# Replacements in a nanobody against a DUF424 domain-containing protein

The target was a DUF424 domain-containing protein.

Target sequence: MSDIRVKVHRRGGDVLIAACDSDLVGRKLMEGELRLEVSDEFYGGDRGNEEMLLNRLAMATMANLVGVNVCRIAAEHDFIDRECVMTIEGVPHAQMVRY

Starting nanobody, numbered sequentially along the chain: EVQLVESGGGVVQPGGSLRLSCAASGFTSNSFQMYWYRQAAGIERELIAKIAYNGRAHYVDSVKGRFTISRDNSENTMYLQMNSLRAEDTGLYYCAKLDIYGSGGIEVIWGQGTLVTVSS

This is the structural model for those sequences.
């Protein structure tokens, strides 16, 4: 159903999930002082679906989420606050930081 | 250049209050999600609170109801109001901004910290 990309980045004790809707890979988004590059190197991980995204988010200490589908999935499952999703050039973006 | 400067730490008795400030420069703080962390001696930094760009705040259970995060956009400053302080709240308090822009990595921009000591 959802066509998304998910990449796992590890640094020390942190596990960061970089996830985006697949069609956004390669986009450079700019609005005001906000700059977001959806680079292949950072976001261009495994293709997946909702189940894979949720499994990755459950293991993550942090996540960067870009796109309508990834943000919706994360919000529906309480990984992020739906009302705190921002937009850059109309594209939804959210960060998750696990407590 | 991006900088975060914390202030307002000090020595306080249990049950007391302090208000910490995080002055931001080099960026507009209300355009980003901002964070408060603390670090007790010999322990890794722990996230205690965050405030989204729209002003919504979230807290860990250990400080919920006692700490309030807020922001003054005219001063480009984030605050942490700490009430009902306990000995276990002692530590260095840091504000932080996660850098999510660019081609890779997890980068956290930290202030230098402000010391809070809760003791009789």
């Amino acid at each position: 159903m959802s066509d998304i990309r998910v990449k796992v980045h590890r640094r020390g004790g942190d596990v960061l999930i970089a996830a985006c809707d697949s069609d956004l890979v390669g986009r450079k988004l700019m609005e005001g002082e906000l700059r977001l590059e959806v680079s292949d190197e950072f976001y261009g991980g495994d293709r997946g679906n909702e189940e894979m995204l949720l499994n990755r988010l459950a293991m993550a200490t942090m996540a960067n989420l870009v796109g309508v589908n990834v943000c919706r999935i994360a919000a529906e499952h309480d990984f992020i606050d739906r009302e705190c999703v921002m937009t850059i050039e109309g594209v939804p973006h959210a960060q998750m930081v696990r407590y | 250049e991006v900088q975060l400067v914390e202030s307002g730490g000090g020595v306080v008795q249990p049950g007391g209050s302090l208000r910490l400030s995080c002055a931001a420069s080099g960026f507009t703080s209300n355009s980003f999600q901002m964070y408060w962390y603390r670090q007790a001696a010999g322990i890794e930094r722990e996230l205690i609170a965050k405030i989204a760009y729209n002003g919504r705040a979230h807290y860990v259970d250990s400080v919920k109801g006692r700490f309030t995060i807020s922001r003054d956009n005219s001063e480009n400053t984030m605050y942490l109001q700490m009430n009902s302080l306990r000995a276990e709240d002692t530590g260095l308090y840091y504000c932080a901004k996660l850098d999510i822009y660019g081609s890779g990595g997890i980068e956290v921009i930290w202030g230098q910290g402000t010391l809070v000591t809760v003791s009789s």

All structures and outcomes described here were computed, and none was tested experimentally.

## Q33→V/I106→F

The first mutant combined Q33→V in CDR1 with I106→F in CDR3, and the modelled interaction got weaker. I106 had rested against target L16 and hydrogen-bonded through its backbone to target R11. F106 lost that bond but spread across target H9, R10, R11, D14 and L16, while V33 packed against target Q95, which Q33 had only grazed. The added packing did not explain the decline, and neither replacement could be blamed alone. The starting nanobody remained the parent, the best design so far.

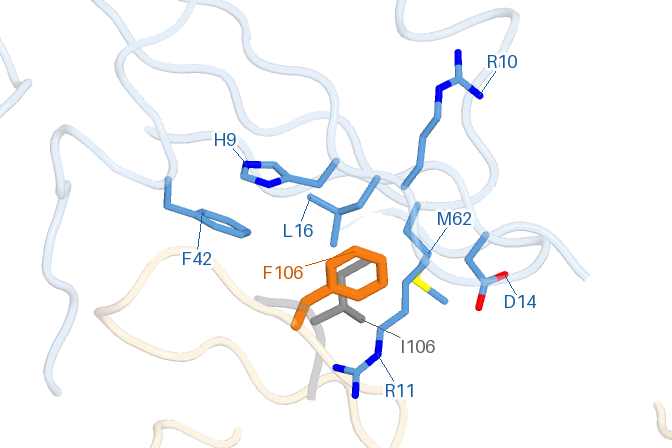
Binder I106→F, with the old side chain gray, the new one orange, and target residues including H9, R11 and L16 blue. The close-ups each come from a single predicted structure, whose polar contacts are dashed; a bond that most other predictions lack is treated as absent in the text.

## R56→N

On its own, R56→N in CDR2 was predicted to destabilize the complex. Arginine had formed salt bridges with target D81 and E83 and lain against E83 and C84. The shorter, neutral asparagine offered only a hydrogen bond to target E83, suggesting that this acidic patch favored a long, positively charged partner.

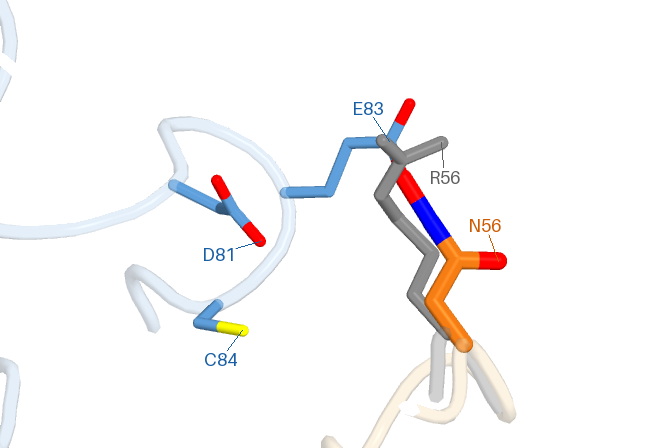
Binder R56→N beside target D81, E83 and C84.

## H58→V

The CDR2 replacement H58→V weakened the modelled interaction. Histidine had touched target D81 and Y99, hydrogen-bonding to the former and, through a backbone contact, to the latter. Valine, whose side chain cannot form hydrogen bonds, kept only the packing against Y99. The missing polar contacts probably accounted for the loss.

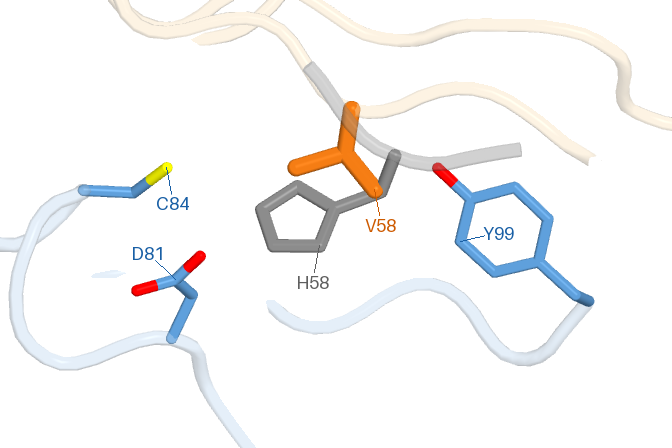
Binder H58→V near target D81, C84 and Y99.

## K50→F/I106→F

Pairing K50→F in CDR2 with I106→F made the modelled interaction stronger. F50 lay against target Y99, as lysine had, but offered an aromatic face to the tyrosine ring. F106 retained the backbone hydrogen bond to target R11 and extended its packing from target L16 to R11, F42 and M62, a largely hydrophobic surface suited to a broad ring.

Since I106→F had also appeared in a losing pair, its companion evidently mattered, although neither phenylalanine was introduced alone. Both were carried forward in the new parent.

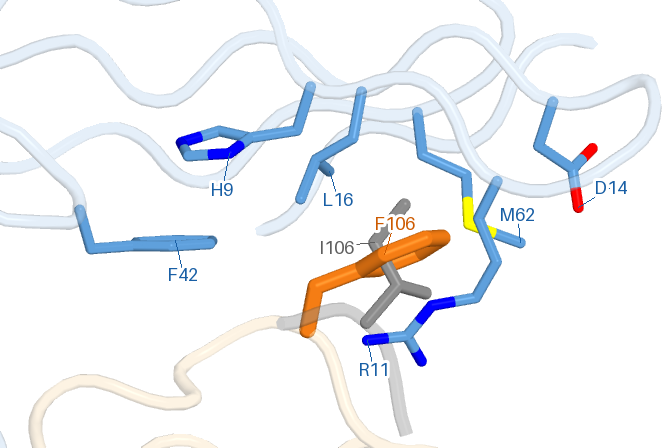
Binder I106→F among target R11, L16, F42 and M62.

## R56→N with F50 and F106

When R56→N was introduced into this parent, the modelled interaction again weakened. A salt bridge to target D81 and packing against target E83 and C84 gave way to a hydrogen bond with E83. The agreement between backgrounds supported a role for arginine's charge and reach.

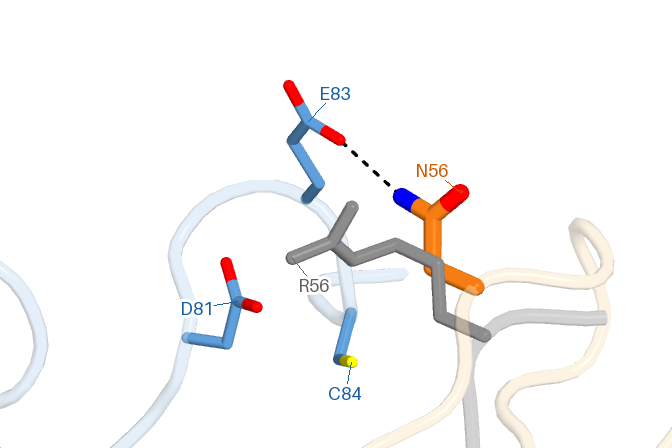
Target D81, E83 and C84 around binder R56→N.

## Y53→M/L98→T

Together, Y53→M in CDR2 and L98→T in CDR3 were predicted to destabilize the complex. Tyrosine had covered target V85 and M86 and hydrogen-bonded to the V85 backbone, whereas methionine kept only M86. Threonine exchanged leucine's packing against target Q95 for a hydrogen bond. That bond apparently failed to repay the losses, though the two replacements could not be separated.

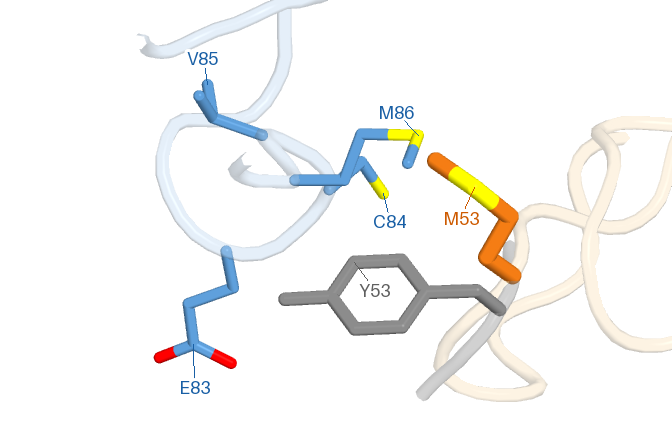
Binder Y53→M beside target V85 and M86.

## H58→K/L98→N

With H58→K/L98→N, the modelled interaction became weaker. Lysine turned histidine's hydrogen bond to target D81 into a salt bridge and reached target Y99. Asparagine hydrogen-bonded to target N64 but gave up leucine's packing against target Q95. Polar groups must shed water to enter an interface, which may have offset the value of the new bonds.

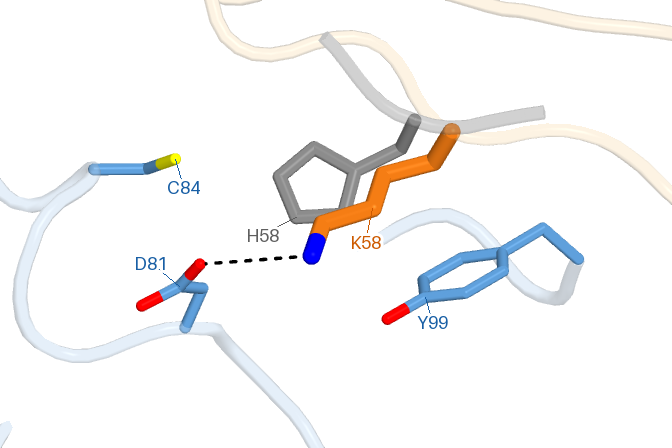
Binder H58→K with target D81, C84 and Y99.

## L98→I/S103→T

The CDR3 pair L98→I/S103→T left the modelled interaction essentially unchanged, and the parent was retained. In place of leucine's packing against target Q95, isoleucine met target M62 and made a backbone hydrogen bond to Q95. Threonine, like serine, only skimmed the surface around target E37 and S39. Binder position 98 therefore seemed to tolerate another hydrophobic side chain of the same size.

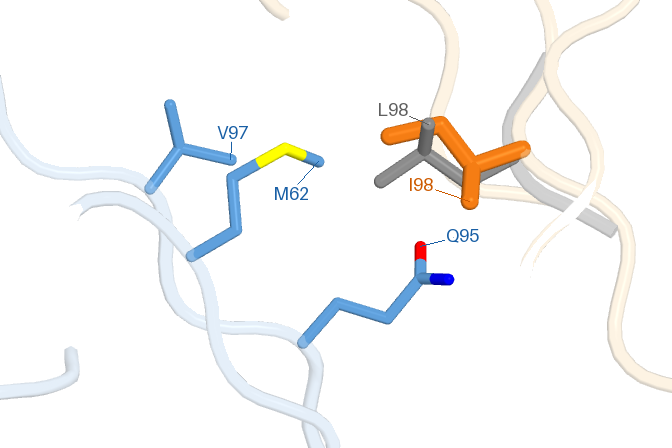
Binder L98→I near target M62, Q95 and V97.

## L98→S/S103→G

The mutant L98→S/S103→G gave a weaker modelled interaction. S98 scarcely reached target Q95, against which leucine had packed, and binder position 103 stayed at the fringe of the interface. Glycine might have loosened the loop, but a simpler reading was available: every mutant so far with a smaller, polar residue at position 98 had fared worse.

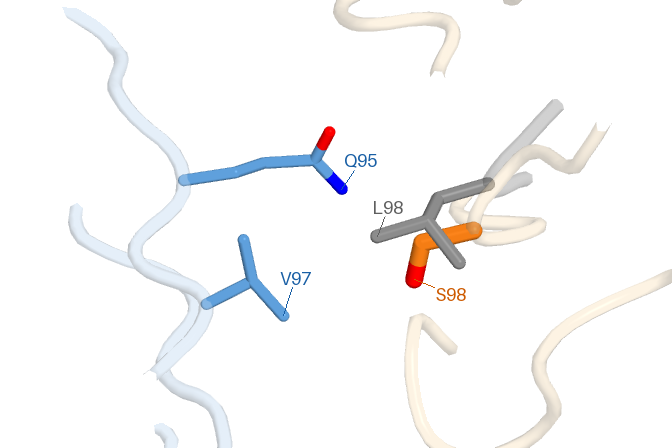
Binder L98→S beside target Q95 and V97.

## A52→M/G105→Y

Introducing A52→M in CDR2 and G105→Y in CDR3 was predicted to stabilize the complex, and this mutant became the parent. Methionine contacted target C84, as alanine had, while tyrosine only brushed target R11 and F42. The nanobody also shifted: its N30 gained contacts with target L34 and R35, its T28 lost hydrogen bonds to target E33, and its L47 left target V97. These contacts did not reveal which replacement had helped.

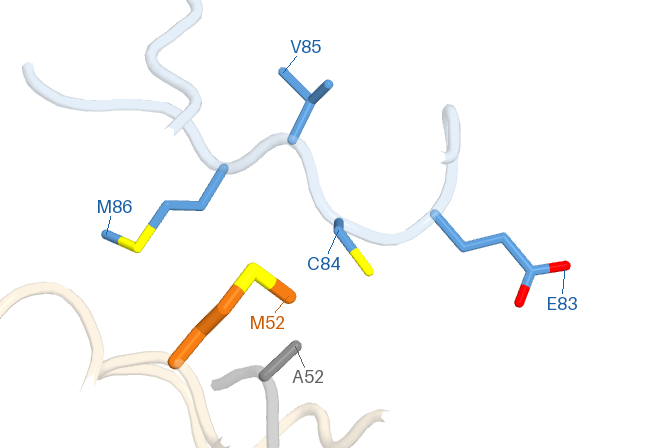
Binder A52→M beside the target segment from E83 to M86.

## Q33→N/G104→Y

The combination Q33→N/G104→Y was predicted to destabilize the complex severely. In the parent, Q33 had lightly touched target C84 and Q95, and G104 in CDR3 had lain near target H9, E41 and F42. The mutant could not be placed reliably on the target, so its contacts were unknown. Tyrosine may have disturbed a loop shape that required glycine, but shortening Q33 could also have mattered.

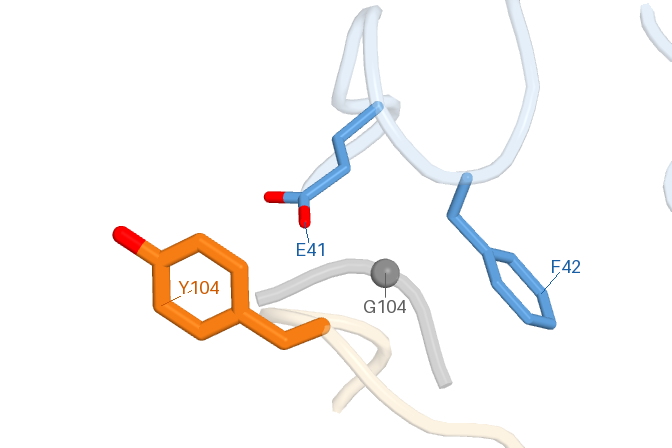
Binder G104→Y with target E41 and F42.

## S103→T/E107→M

After the CDR3 replacements S103→T/E107→M, the modelled interaction was far weaker. S103 had only grazed target E41, and E107 target R11; no trustworthy arrangement emerged for the mutant. Because threonine at position 103 had been tolerated in an earlier pair, suspicion fell on E107→M, which removed a negative charge near the target's arginine.

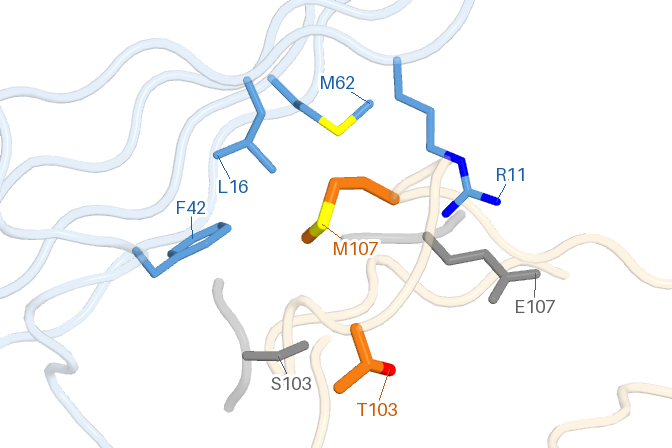
Binder S103→T/E107→M, overlaid on the parent's pose, with target R11, L16, F42 and M62.

## Y105→G

Restoring glycine through Y105→G made the modelled interaction much stronger and established a new parent. Neither residue made more than glancing contact near target F42. Elsewhere, binder F32 gained packing against target A94 and Q95, and binder N30 moved from target L34 and R35 to E33. Glycine's small size or backbone freedom probably let the nanobody settle more favorably.

This mutant differed from the earlier F50/F106 parent only by A52→M, so its advantage over that design could be assigned to methionine.

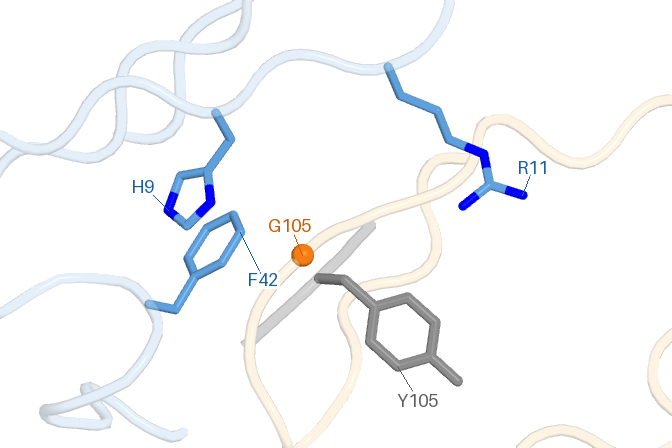
Binder Y105→G near target H9, R11 and F42.

## F50→N/F106→M

Replacing both phenylalanines, in F50→N/F106→M, greatly weakened the modelled interaction. F50 had packed against target C84, which asparagine hardly reached. F106 had spanned target H9, R10, R11, D14, L16 and M62, whereas methionine settled against target F42 alone. Lost aromatic surface was a likely cause, although each position's share remained unknown.

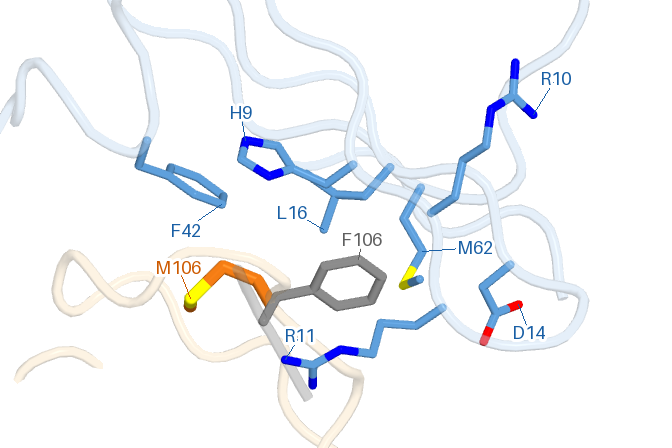
Binder F106→M among target H9, R11, L16, F42 and M62.

## H58→I/F106→D

The pair H58→I/F106→D was predicted to destabilize the complex markedly. Binder position 58 was by now peripheral with either side chain. Aspartate kept none of the packing of F106, and the nanobody shifted, withdrawing its F32 from target M86, A94 and Q95. A short, charged side chain was probably ill suited to a site containing target L16, M62 and the acidic D14.

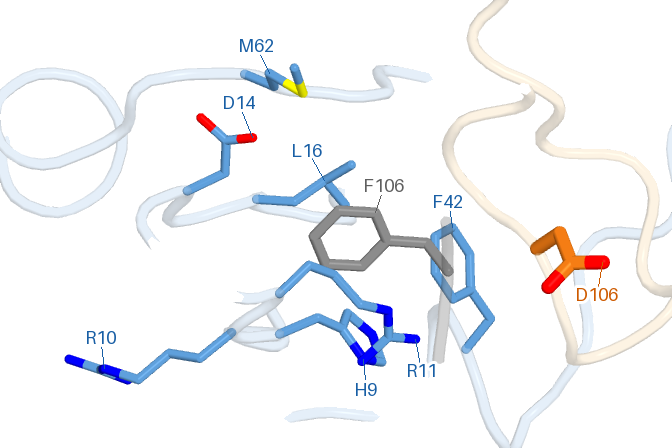
Binder F106→D with target R11, D14, L16 and M62.

## L98→R/V108→T

With L98→R/V108→T in CDR3, the modelled interaction weakened sharply. Leucine had contacted target L16, M62 and Q95, but arginine retained only M62, and threonine lost valine's hold on that same methionine. The nanobody moved, and binder E107 gained a salt bridge to target R11. This apparently could not compensate for bringing charged and polar groups to a hydrophobic patch.

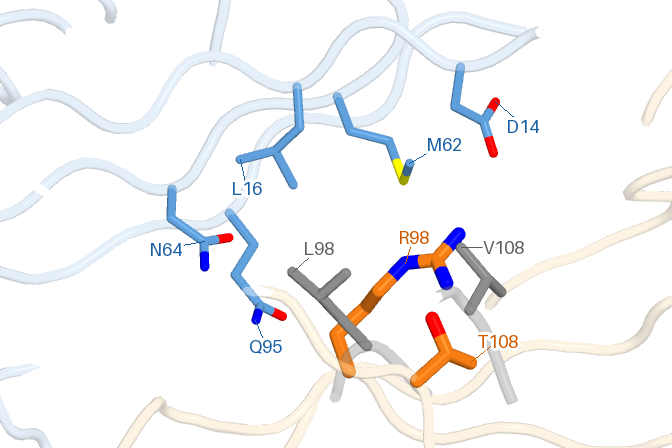
Binder L98→R/V108→T near target L16, M62 and Q95.

## N54→L/G102→N

Combining N54→L in CDR2 with G102→N in CDR3 produced a weaker modelled interaction. Leucine lost the contact that N54 had made with target M86. N102 packed against and hydrogen-bonded to target E37 and S39, whereas glycine had merely grazed target E41. Binder F32, however, left target A94 and Q95, suggesting that the mutant had traded central packing for bonds at the rim.

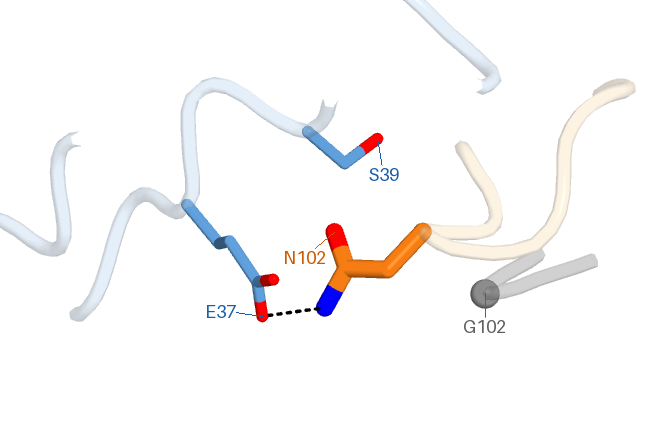
Binder G102→N beside target E37 and S39.

## G105→L

The single replacement G105→L was predicted to destabilize the complex greatly. Like glycine, leucine scarcely met target F42, yet binder Y53, in another loop, lost its packing against target E31 and its hydrogen bonds to the backbone of target E31 and E33. As with tyrosine, bulk at position 105 seemed to act indirectly, through loop shape or the seating of the nanobody.

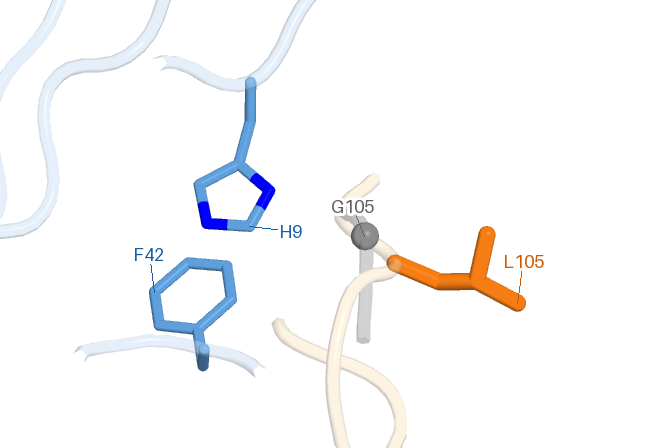
Binder G105→L near target H9 and F42.

## M52→L/Y53→L

The neighboring CDR2 replacements M52→L/Y53→L left the modelled interaction much weaker. L52 kept the contact with target C84 and added M86. L53 retained only target L34, losing tyrosine's packing against target E31 and M86 and its hydrogen bonds to the E31 and E33 backbone. Binder F32 also lost target M86 and A94. Removal of tyrosine was the likelier cause, though it was never tested alone.

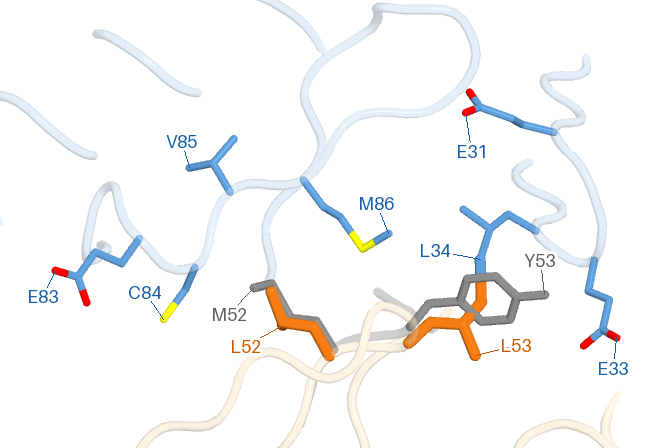
Binder M52→L/Y53→L with target E31, E33, L34, C84 and M86.

## The final design and the target's preferences

The best design overall carried K50→F/A52→M/I106→F, and its modelled interaction was far stronger than that of the starting nanobody.

Final sequence: EVQLVESGGGVVQPGGSLRLSCAASGFTSNSFQMYWYRQAAGIERELIAFIMYNGRAHYVDSVKGRFTISRDNSENTMYLQMNSLRAEDTGLYYCAKLDIYGSGGFEVIWGQGTLVTVSS

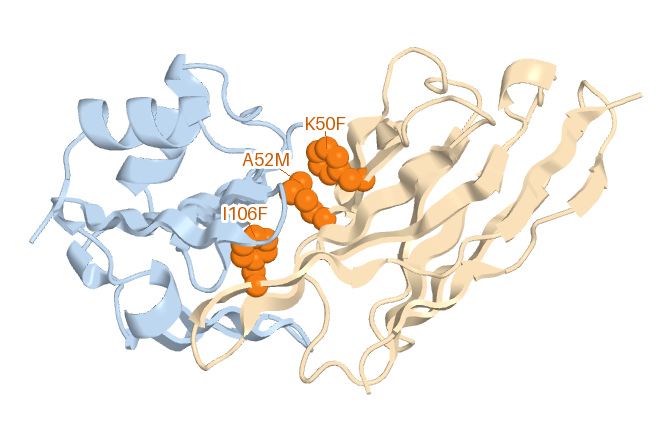
The whole final complex, with the target pale blue, the binder pale orange, and side chains that differ from the start as orange spheres.

In CDR3, the predictions favored hydrophobic coverage of the target strands around L16 and M62: an aromatic ring at binder position 106, leucine or isoleucine at 98, and valine at 108. In CDR2, they favored F50 and M52 against target C84, a tyrosine at 53 able both to pack and to bond to the target backbone, and a long, positive R56 beside the target's acidic D81 and E83. CDR1 completed the confidently modelled interface, with F32 against target L34, M86, I88 and the H93 to Q95 strand, and Q33 and Y35 hydrogen-bonded to target Q95.

The predictions disfavored bulk at binder position 105 and asparagine at 56. Paired replacements argued, less directly, against polar residues at 98, removing the rings at 53 or 106, and disturbing Q33, G104 or E107. Extra hydrogen bonds or salt bridges generally did not rescue mutants that gave up packing.